Antibody recognition of archaeal elongation factor 1-beta

The target, archaeal elongation factor 1-beta or a domain of it: MGKALVVFKVFSDPKNLDKVEEGLKNITIEDIKFQDIKREPIGFGIEVIRVGYIVPDKTDGLMPALEKAVEEVEGVNNVEMDGVNLIS

The starting antibody Fv: VH: QVQLQQSGAELVKPGASVKLSCKASGYNFNNKYMYWVKQRPGQGLEWIGEIRTKNGETNFNEKFKSKATLTVDKSSSTAYMQLSSLTSEDSAVYYCTRGYTFRYWGQGTLVTVSA VL: DIQMTQSPASLSVSVGETVTITCRASENIVYTIAWYQQKQGKSPQLLVYAKSNLADGVPSRFSGSGSGTQYSLKINSLQSEDFGSYYCQHQPGSIYTFGGGTKLEIK

Predicted complex (target, then binder):
């Protein structure tokens, strides 16, 4: 069964970063596993969140479900998919 | 506090069209999804479709592709569903809902199609 | 598309009883399943998401379980406020399917 590492850049107001990180870690979708999260500076004292999840690559429905869940975390302003890397 | 306020009941004739609204508040409307659900009297729930408010992209249950048109007005934080070529089969309560778990629901709009 | 067959269609039960409602998927792959309660004349309300997680404010007497094609909602020690209709839902991200519903009535 193949798997992929899916990475998003997540934009929020600076005051919401802790809340957004917690929401991203708590996303619960069957067969999707939270992998890692970090903040990245992008200049002028502003940070974005880079978050990764392990997703089975056998189904098209899981990727849309994950993207919707990430977008709907409270405090999120915008989401960009940063990459998809096959793992096996 | 997330709230979805739907437009009032509609009494319409067969063959007509109706446009239902769903006004959102309490969250950032411009980067989320809005979902629409049909419930005929005494019947279960049917997913109609969805719209991505960021760019207007839609996805529909095949059953409703030719029946429903979904739009949004970002400036008023309002989603719309137009139902066309109405028949008695379209008499139902229509809900808007949001959240990837369909956590937040509007109060529903009753549409009655009567000759 | 995955079809969700929900059973029973209705139940007549007494306060204090334990109730199990089931949903069967037409295919062996269900990515997420949710359960909703709908009281007469009201909008549906989320009870369970991602198969077994209770929504905020839902009493612990409710529980969801299942795998593959078989899923269940269990209500232990039924309360008077639990009467109404219950729906399961398959959520594959782009197509959503509800079960036909279960009406839970007071005996």

The site is a largely helical, acidic surface bordered by loops and a strand. Heavy- and light-chain residues carry the prefixes H: and L:, target residues have none, and numbering is sequential along each chain. At the outset, Lys68 forms a salt bridge with H:Glu50, while Glu67 and Glu71 pair with H:Arg52. The heavy chain also reaches Glu72 and the stretch from Val76 to Asn78, and the light chain meets Thr28, Glu30, Thr59 and Leu62.

All structures and effects on binding described here are computed, not measured. Each mutant is made from, and compared with, the best design so far, called the template.

1. H:N31S shortens a CDR-H1 asparagine that hydrogen-bonds to the backbone of Val76 and Asn77. Predicted binding is essentially unchanged, and the starting design remains the template. Serine keeps the bond to Val76, while H:Tyr33 gains packing against Glu72 and L:Tyr49 against Thr28. The bond to Asn77 seems either dispensable or offset by these contacts.

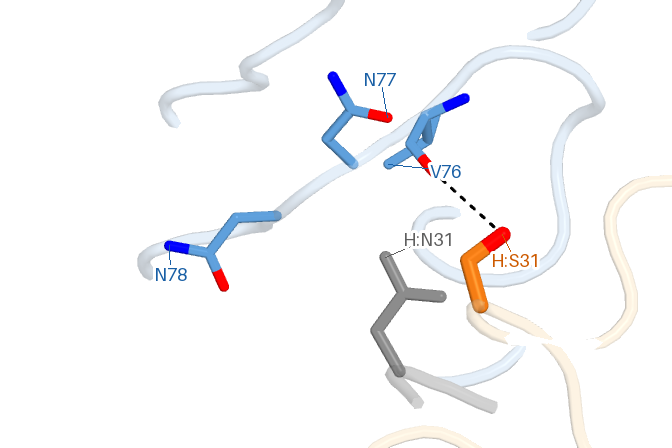
H:N31S, with the old side chain in gray, the new one in orange, and target residues Val76, Asn77 and Asn78 in blue. These views use one predicted model apiece and draw its polar contacts as dashes; only those that persist from model to model count as bonds in the text.

2. H:G99K and L:V30H alter a CDR-H3 glycine that grazes Glu72 and a CDR-L1 valine that grazes Glu30. The mutant is a poorer predicted binder and is set aside. It cannot be placed reliably on the target, so its contacts are unknown. Lysine might seem a natural partner for Glu72, but position 99 may lack room for it, and the histidine could also contribute.

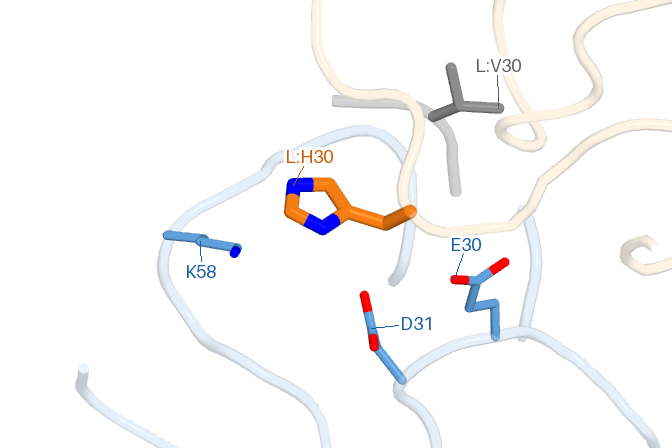
L:V30H, overlaid on the template's pose, near Glu30, Asp31 and Lys58.

3. H:Y33H is combined with H:K54Y. The tyrosine lies against Lys68 and hydrogen-bonds to Glu72 through its backbone, and the CDR-H2 lysine bonds to Asn78. Predicted binding is reduced, and the template stands. No dependable model of the complex emerges. The smaller histidine ring may cover less of the hydrocarbon stem of Lys68, and losing a positive charge may be costly on an acidic surface.

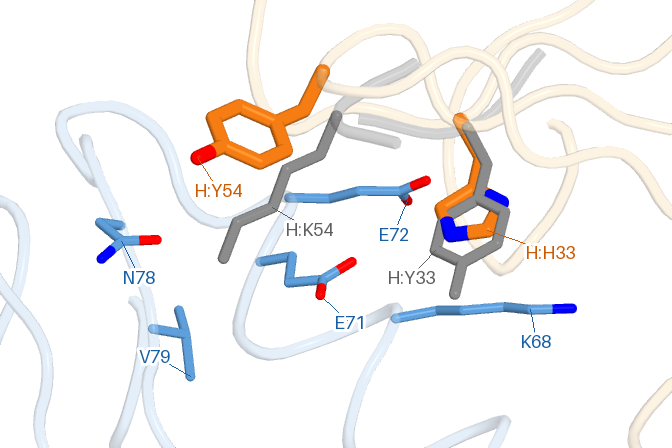
H:Y33H and H:K54Y with Lys68, Glu71, Glu72 and Asn78.

4. H:N31D and H:G99I replace the asparagine bonded to Val76 and Asn77 and the glycine beside Glu72. The result is a much poorer predicted binder, and neither mutation is kept. Its binding mode is uncertain, but either change could be responsible. Aspartate cannot donate a side-chain hydrogen bond to a backbone carbonyl, and branched isoleucine may crowd CDR-H3.

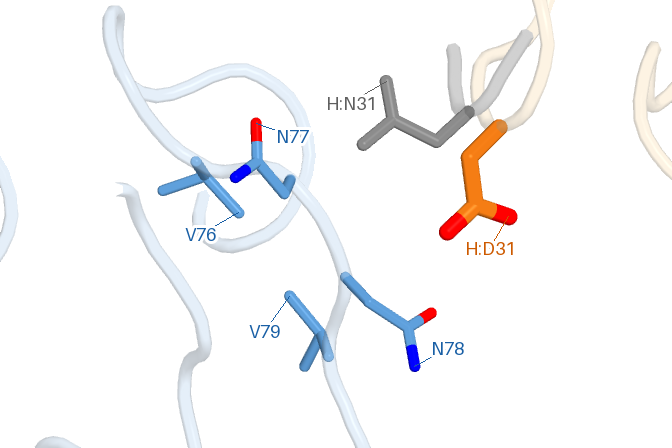
H:N31D, overlaid on the template's pose, beside Val76 to Val79.

5. H:K54Y returns, now with H:Y100G. The lysine bonds to Asn78, while H:Tyr100 rests on Ile29 and Ala69 and makes a backbone hydrogen bond to Glu72. The pair reduces predicted binding and is dropped. Although the new contacts cannot be assigned, glycine has no ring with which to cover that nonpolar patch. This is a plausible cause, but it cannot be separated from the change at H:Lys54.

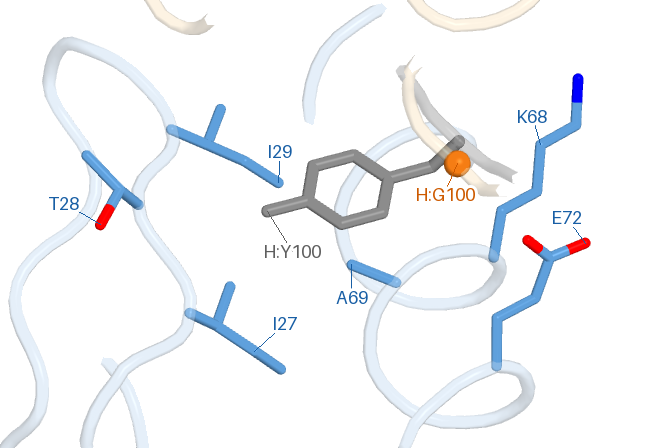
H:Y100G, overlaid on the template's pose, with Thr28, Ile29, Lys68, Ala69 and Glu72.

6. H:Y33E and H:K54H exchange the ring on Lys68 for a carboxylate and the amine on Asn78 for an imidazole. Predicted binding is greatly reduced, so the template is retained. The model settles on no clear orientation. Glutamate could in principle pair with Lys68, but that lysine already has H:Glu50 as a partner, and repulsion from Glu71 and Glu72 may dominate.

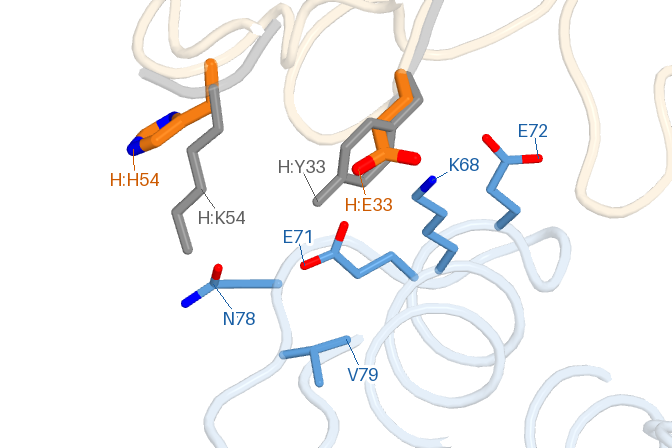
H:Y33E and H:K54H, overlaid on the template's pose, with Lys68, Glu71, Glu72 and Asn78.

7. L:Y31M and L:A50R affect a tyrosine packed against Thr59 and Leu62 and a CDR-L2 alanine packed against Thr28. This mutant is a poorer predicted binder and is not carried forward. Its geometry is unresolved. Arginine may be too large for the alanine's place despite the nearby charge of Glu30, and flexible methionine may substitute imperfectly for a flat ring.

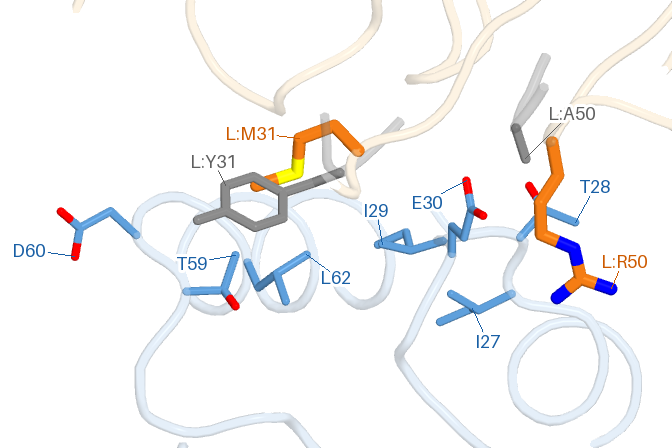
L:Y31M and L:A50R with Thr28, Glu30, Thr59 and Leu62.

8. L:V30A and L:Y31F trim the valine near Glu30 and remove the hydroxyl from the tyrosine on Thr59 and Leu62. Predicted binding is reduced, and both are discarded. With no trustworthy structure, contacts do not explain why such conservative changes should matter.

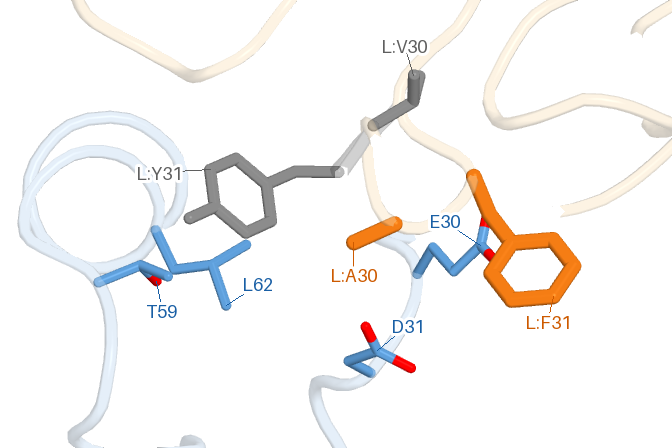
L:V30A and L:Y31F, overlaid on the template's pose, with Glu30, Asp31, Thr59 and Leu62.

9. H:K32Y replaces a lysine that hydrogen-bonds to the backbone of Glu71 and lies against Glu72. This single mutation gives a much poorer predicted binder and is rejected. The complex is not modelled with confidence. A rigid, bulky ring may not fit where a flexible chain does, and the positive charge beside the glutamates is also lost.

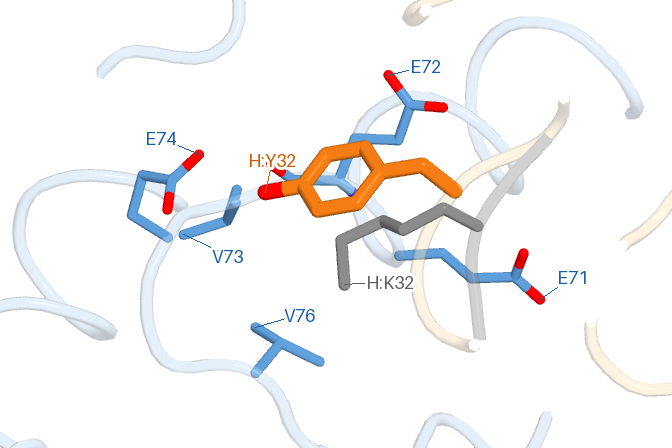
H:K32Y, overlaid on the template's pose, with Glu71, Glu72, Glu74 and Val76.

10. H:Y35W and L:Y96M both lie around Lys68. The heavy-chain tyrosine lightly contacts it and Glu72, and the CDR-L3 tyrosine hydrogen-bonds to it. Predicted binding is reduced, leaving the template as it is. No reliable placement is found. Methionine lacks the hydroxyl that engages the lysine's amine, and tryptophan may crowd the same region.

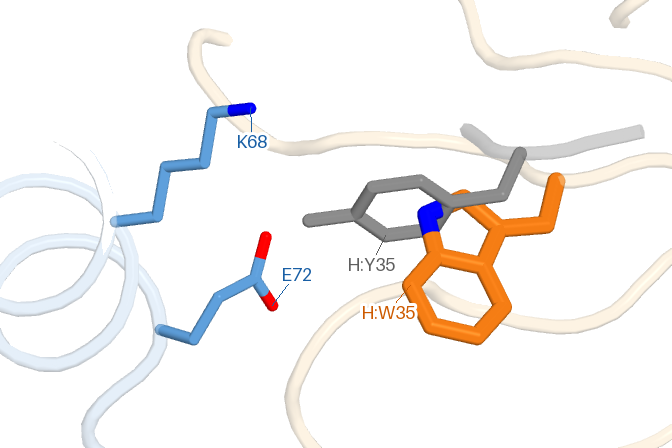
H:Y35W beside Lys68 and Glu72.

11. H:K32G removes the side chain that meets Glu71 and Glu72, while L:S94W enlarges a CDR-L3 serine that only brushes Lys68. Predicted binding is improved, and this mutant becomes the template. H:Gly32 bonds to Glu71 through its own backbone, and L:Trp94 lightly touches Pro64 and Lys68. Elsewhere, H:Tyr100 gains a hydrogen bond to the Thr28 backbone, L:Tyr49 packs against Thr28, and L:Lys51 against Glu30. Glycine may let CDR-H1 settle more closely, or the indole may help seat the light chain, but neither is tested alone. The charge at position 32 appears dispensable here, which points to bulk as the difficulty with H:K32Y.

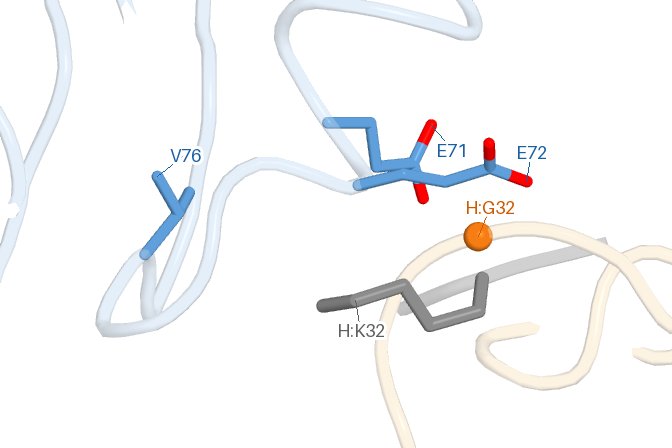
H:K32G with Glu71, Glu72 and Val76.

12. H:Y33E is paired with L:N53T, changing the ring on Lys68 and a CDR-L2 asparagine at the fringe of Thr28. The mutant is a poorer predicted binder than the new template and is dropped. Its contacts are uncertain. As in mutant 6, an acid in place of the aromatic ring is the likely liability, although it again has a companion mutation.

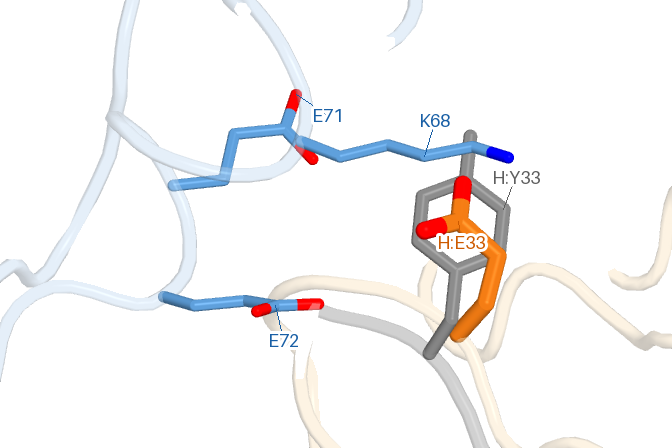
H:Y33E with Lys68, Glu71 and Glu72.

13. H:G32N and L:Y49D alter the glycine whose backbone bonds to Glu71 and a framework tyrosine resting on Thr28. Predicted binding is sharply reduced, and neither is adopted. No convincing arrangement of the complex results. Asparagine may undo a close fit allowed by glycine, while aspartate removes a packing surface and brings negative charge toward the loop bearing Glu30 and Asp31.

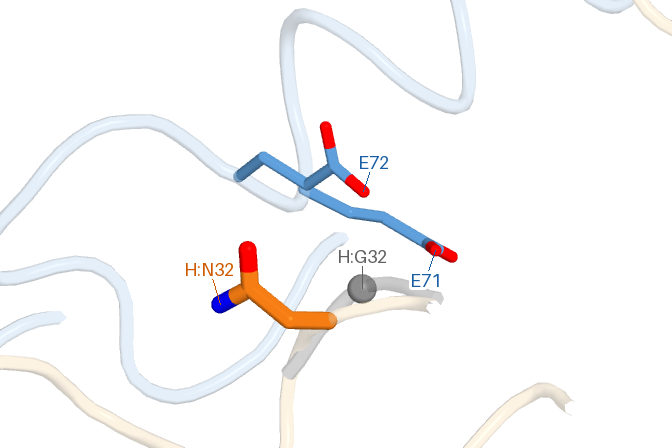
H:G32N beside Glu71 and Glu72.

14. L:Y31V accompanies L:A50R. In this template the tyrosine makes only glancing contact with Glu30, and the alanine with Thr28 and Glu30. The pair yields a much poorer predicted binder and is set aside. Those faint contacts do not account for the loss, and the mutant's own cannot be established. Crowding by arginine would fit both this result and mutant 7, as would a role for the tyrosine in shaping CDR-L1.

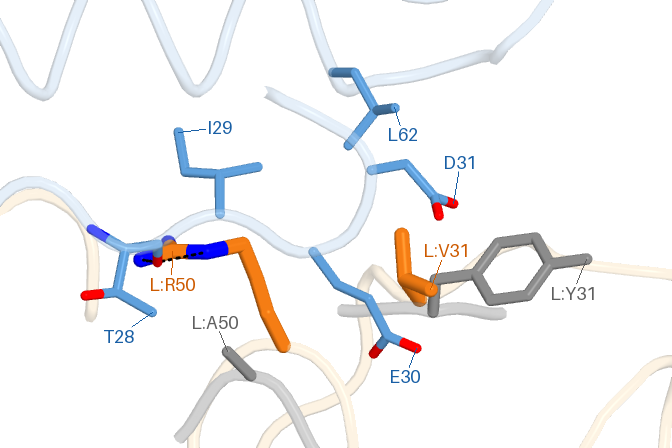
L:Y31V and L:A50R with Thr28, Glu30, Asp31 and Leu62.

15. H:G99P puts proline in place of the CDR-H3 glycine at the edge of Glu72. Predicted binding is greatly reduced, and the glycine stays. The binding geometry is undefined, but proline restricts the backbone and could displace the neighboring H:Tyr100. Together with the lysine and isoleucine mutants, this suggests that the loop needs glycine's small size or conformational freedom.

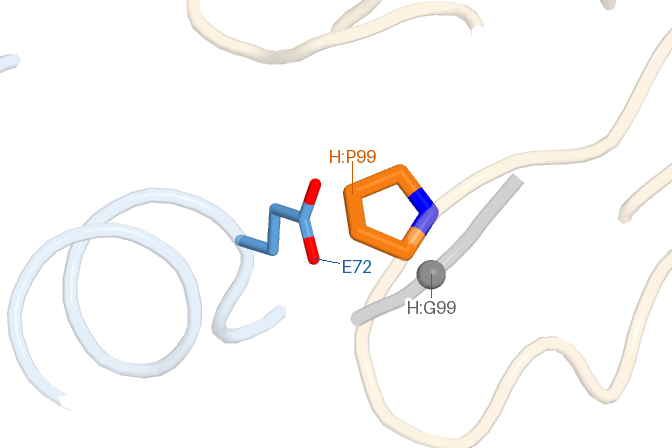
H:G99P, overlaid on the template's pose, beside Glu72.

16. L:P92Y replaces a CDR-L3 proline that just reaches Gly61, Leu62 and Ala65. The mutant is a much better predicted binder and becomes the template. L:Tyr92 packs against Gly61, L:Val30 meets Thr59, and L:Thr32 bonds to Glu30 and rests on Leu62. The salt bridge from L:Lys51 to Glu30 and the backbone bond from L:Gly93 to Lys68 are lost. Lacking a side chain, Gly61 leaves an exposed patch of helix that probably suits a flat ring. Removing the proline may also let the light-chain loops reseat.

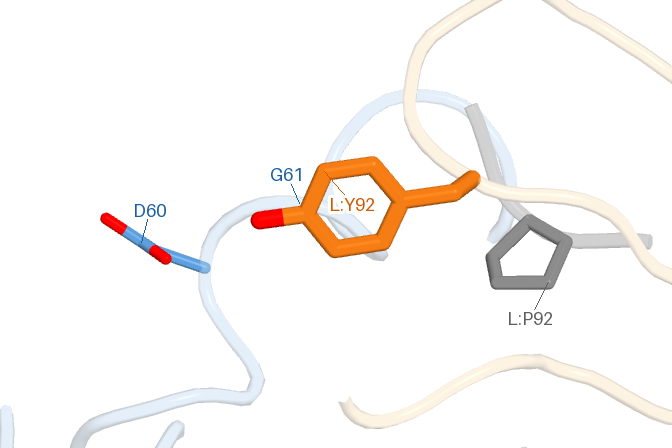
L:P92Y beside Asp60 and Gly61, with the earlier binder overlaid on the mutant's pose.

17. H:N31S is combined with H:Y33W. The asparagine now bonds to the Val76 backbone, and the tyrosine still covers Lys68, with a backbone bond to Glu72. Predicted binding is improved, and both mutations enter the template. Tryptophan preserves the tyrosine's contacts, while serine bonds to the Glu71 backbone. H:Asn28 takes over the bond to Val76, H:Tyr100 extends onto Ala65, and H:Lys54 loses a bond to the Asn77 backbone. The broader indole may cover Lys68 more fully. The neutral result for H:N31S alone supports this reading, though it comes from a different template.

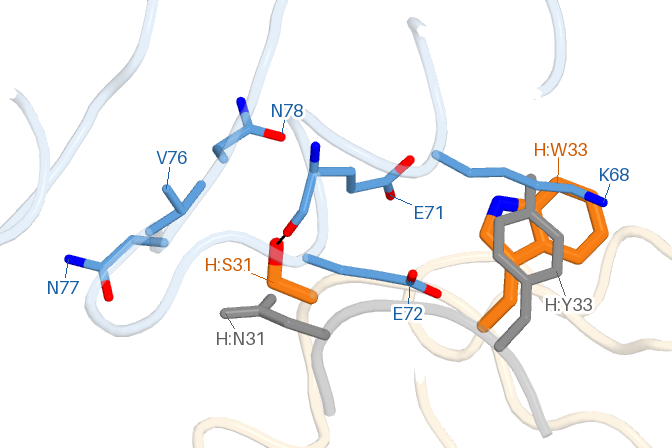
H:N31S and H:Y33W with Lys68, Glu71, Glu72 and Val76.

18. H:Y35L changes a tyrosine that by now packs against Lys68 and hydrogen-bonds to Glu72. Predicted binding is greatly reduced, and the tyrosine is retained. Leucine scarcely reaches Lys68 and makes no bond to Glu72. The bonds from H:Gly32 to Glu71 and from L:Thr32 to Glu30 also disappear, as does the packing of H:Tyr100 on Ala65. Renewed packing of L:Tyr31 on Leu62 and the restored salt bridge from L:Lys51 to Glu30 do not compensate. Tyrosine's reach and hydroxyl, which neither leucine nor tryptophan reproduces, appear to steady the center of the interface.

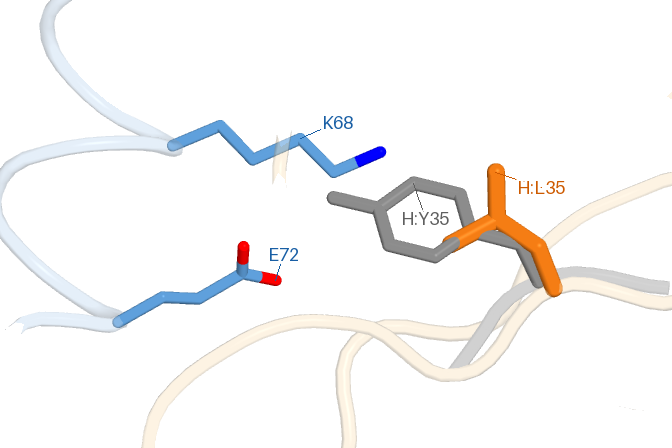
H:Y35L beside Lys68 and Glu72.

The best design overall is mutant 17, a much better predicted binder than the starting Fv, with a confidently modelled interface. It carries H:N31S, H:K32G, H:Y33W, L:P92Y and L:S94W.

Its sequence: VH: QVQLQQSGAELVKPGASVKLSCKASGYNFNSGWMYWVKQRPGQGLEWIGEIRTKNGETNFNEKFKSKATLTVDKSSSTAYMQLSSLTSEDSAVYYCTRGYTFRYWGQGTLVTVSA VL: DIQMTQSPASLSVSVGETVTITCRASENIVYTIAWYQQKQGKSPQLLVYAKSNLADGVPSRFSGSGSGTQYSLKINSLQSEDFGSYYCQHQYGWIYTFGGGTKLEIK

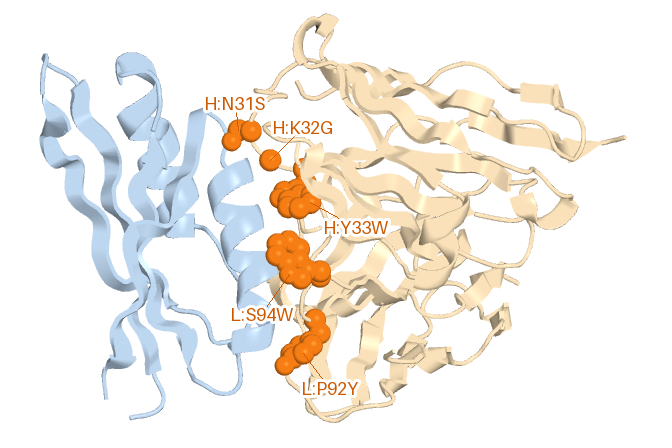
The final complex, with the target in pale blue, the binder in pale orange, and side chains that differ from the start as orange spheres.

The predictions favor a binder that surrounds Lys68 with aromatic side chains. H:Trp33, H:Tyr35, H:Tyr100 and L:Trp94 pack against it, while H:Glu50 and L:Tyr96 engage its charged tip. The adjoining glutamates call for a basic partner and well-placed hydrogen-bond donors: H:Arg52 pairs with Glu67 and Glu71, the H:Gly32 backbone bonds to Glu71, and Glu72 is held by H:Tyr35 and the backbones of H:Trp33 and H:Tyr100.

Around this center, the models favor rings over the target's small and nonpolar residues, with L:Tyr92 on Gly61, the clearest individual gain, and H:Tyr100 across Ile29, Ala65 and Ala69. The loop from Thr28 to Glu30 is met by aromatic L:Tyr49, small L:Ala50 and polar L:Thr32. Glycine is the favored residue at heavy-chain position 99 and probably at 32.

The clearest changes to avoid are tyrosine at heavy-chain position 32, leucine at 35 and proline at 99, each of which greatly reduces predicted binding on its own. Paired mutations argue less directly against new acids at heavy-chain positions 31 and 33 or light-chain position 49, against arginine in place of L:Ala50, and against replacing L:Tyr31 or H:Lys54. Acidic as the site is, no mutant that adds a lysine or arginine improves predicted binding, whereas every one that does improve it adds or enlarges an aromatic ring facing the helix.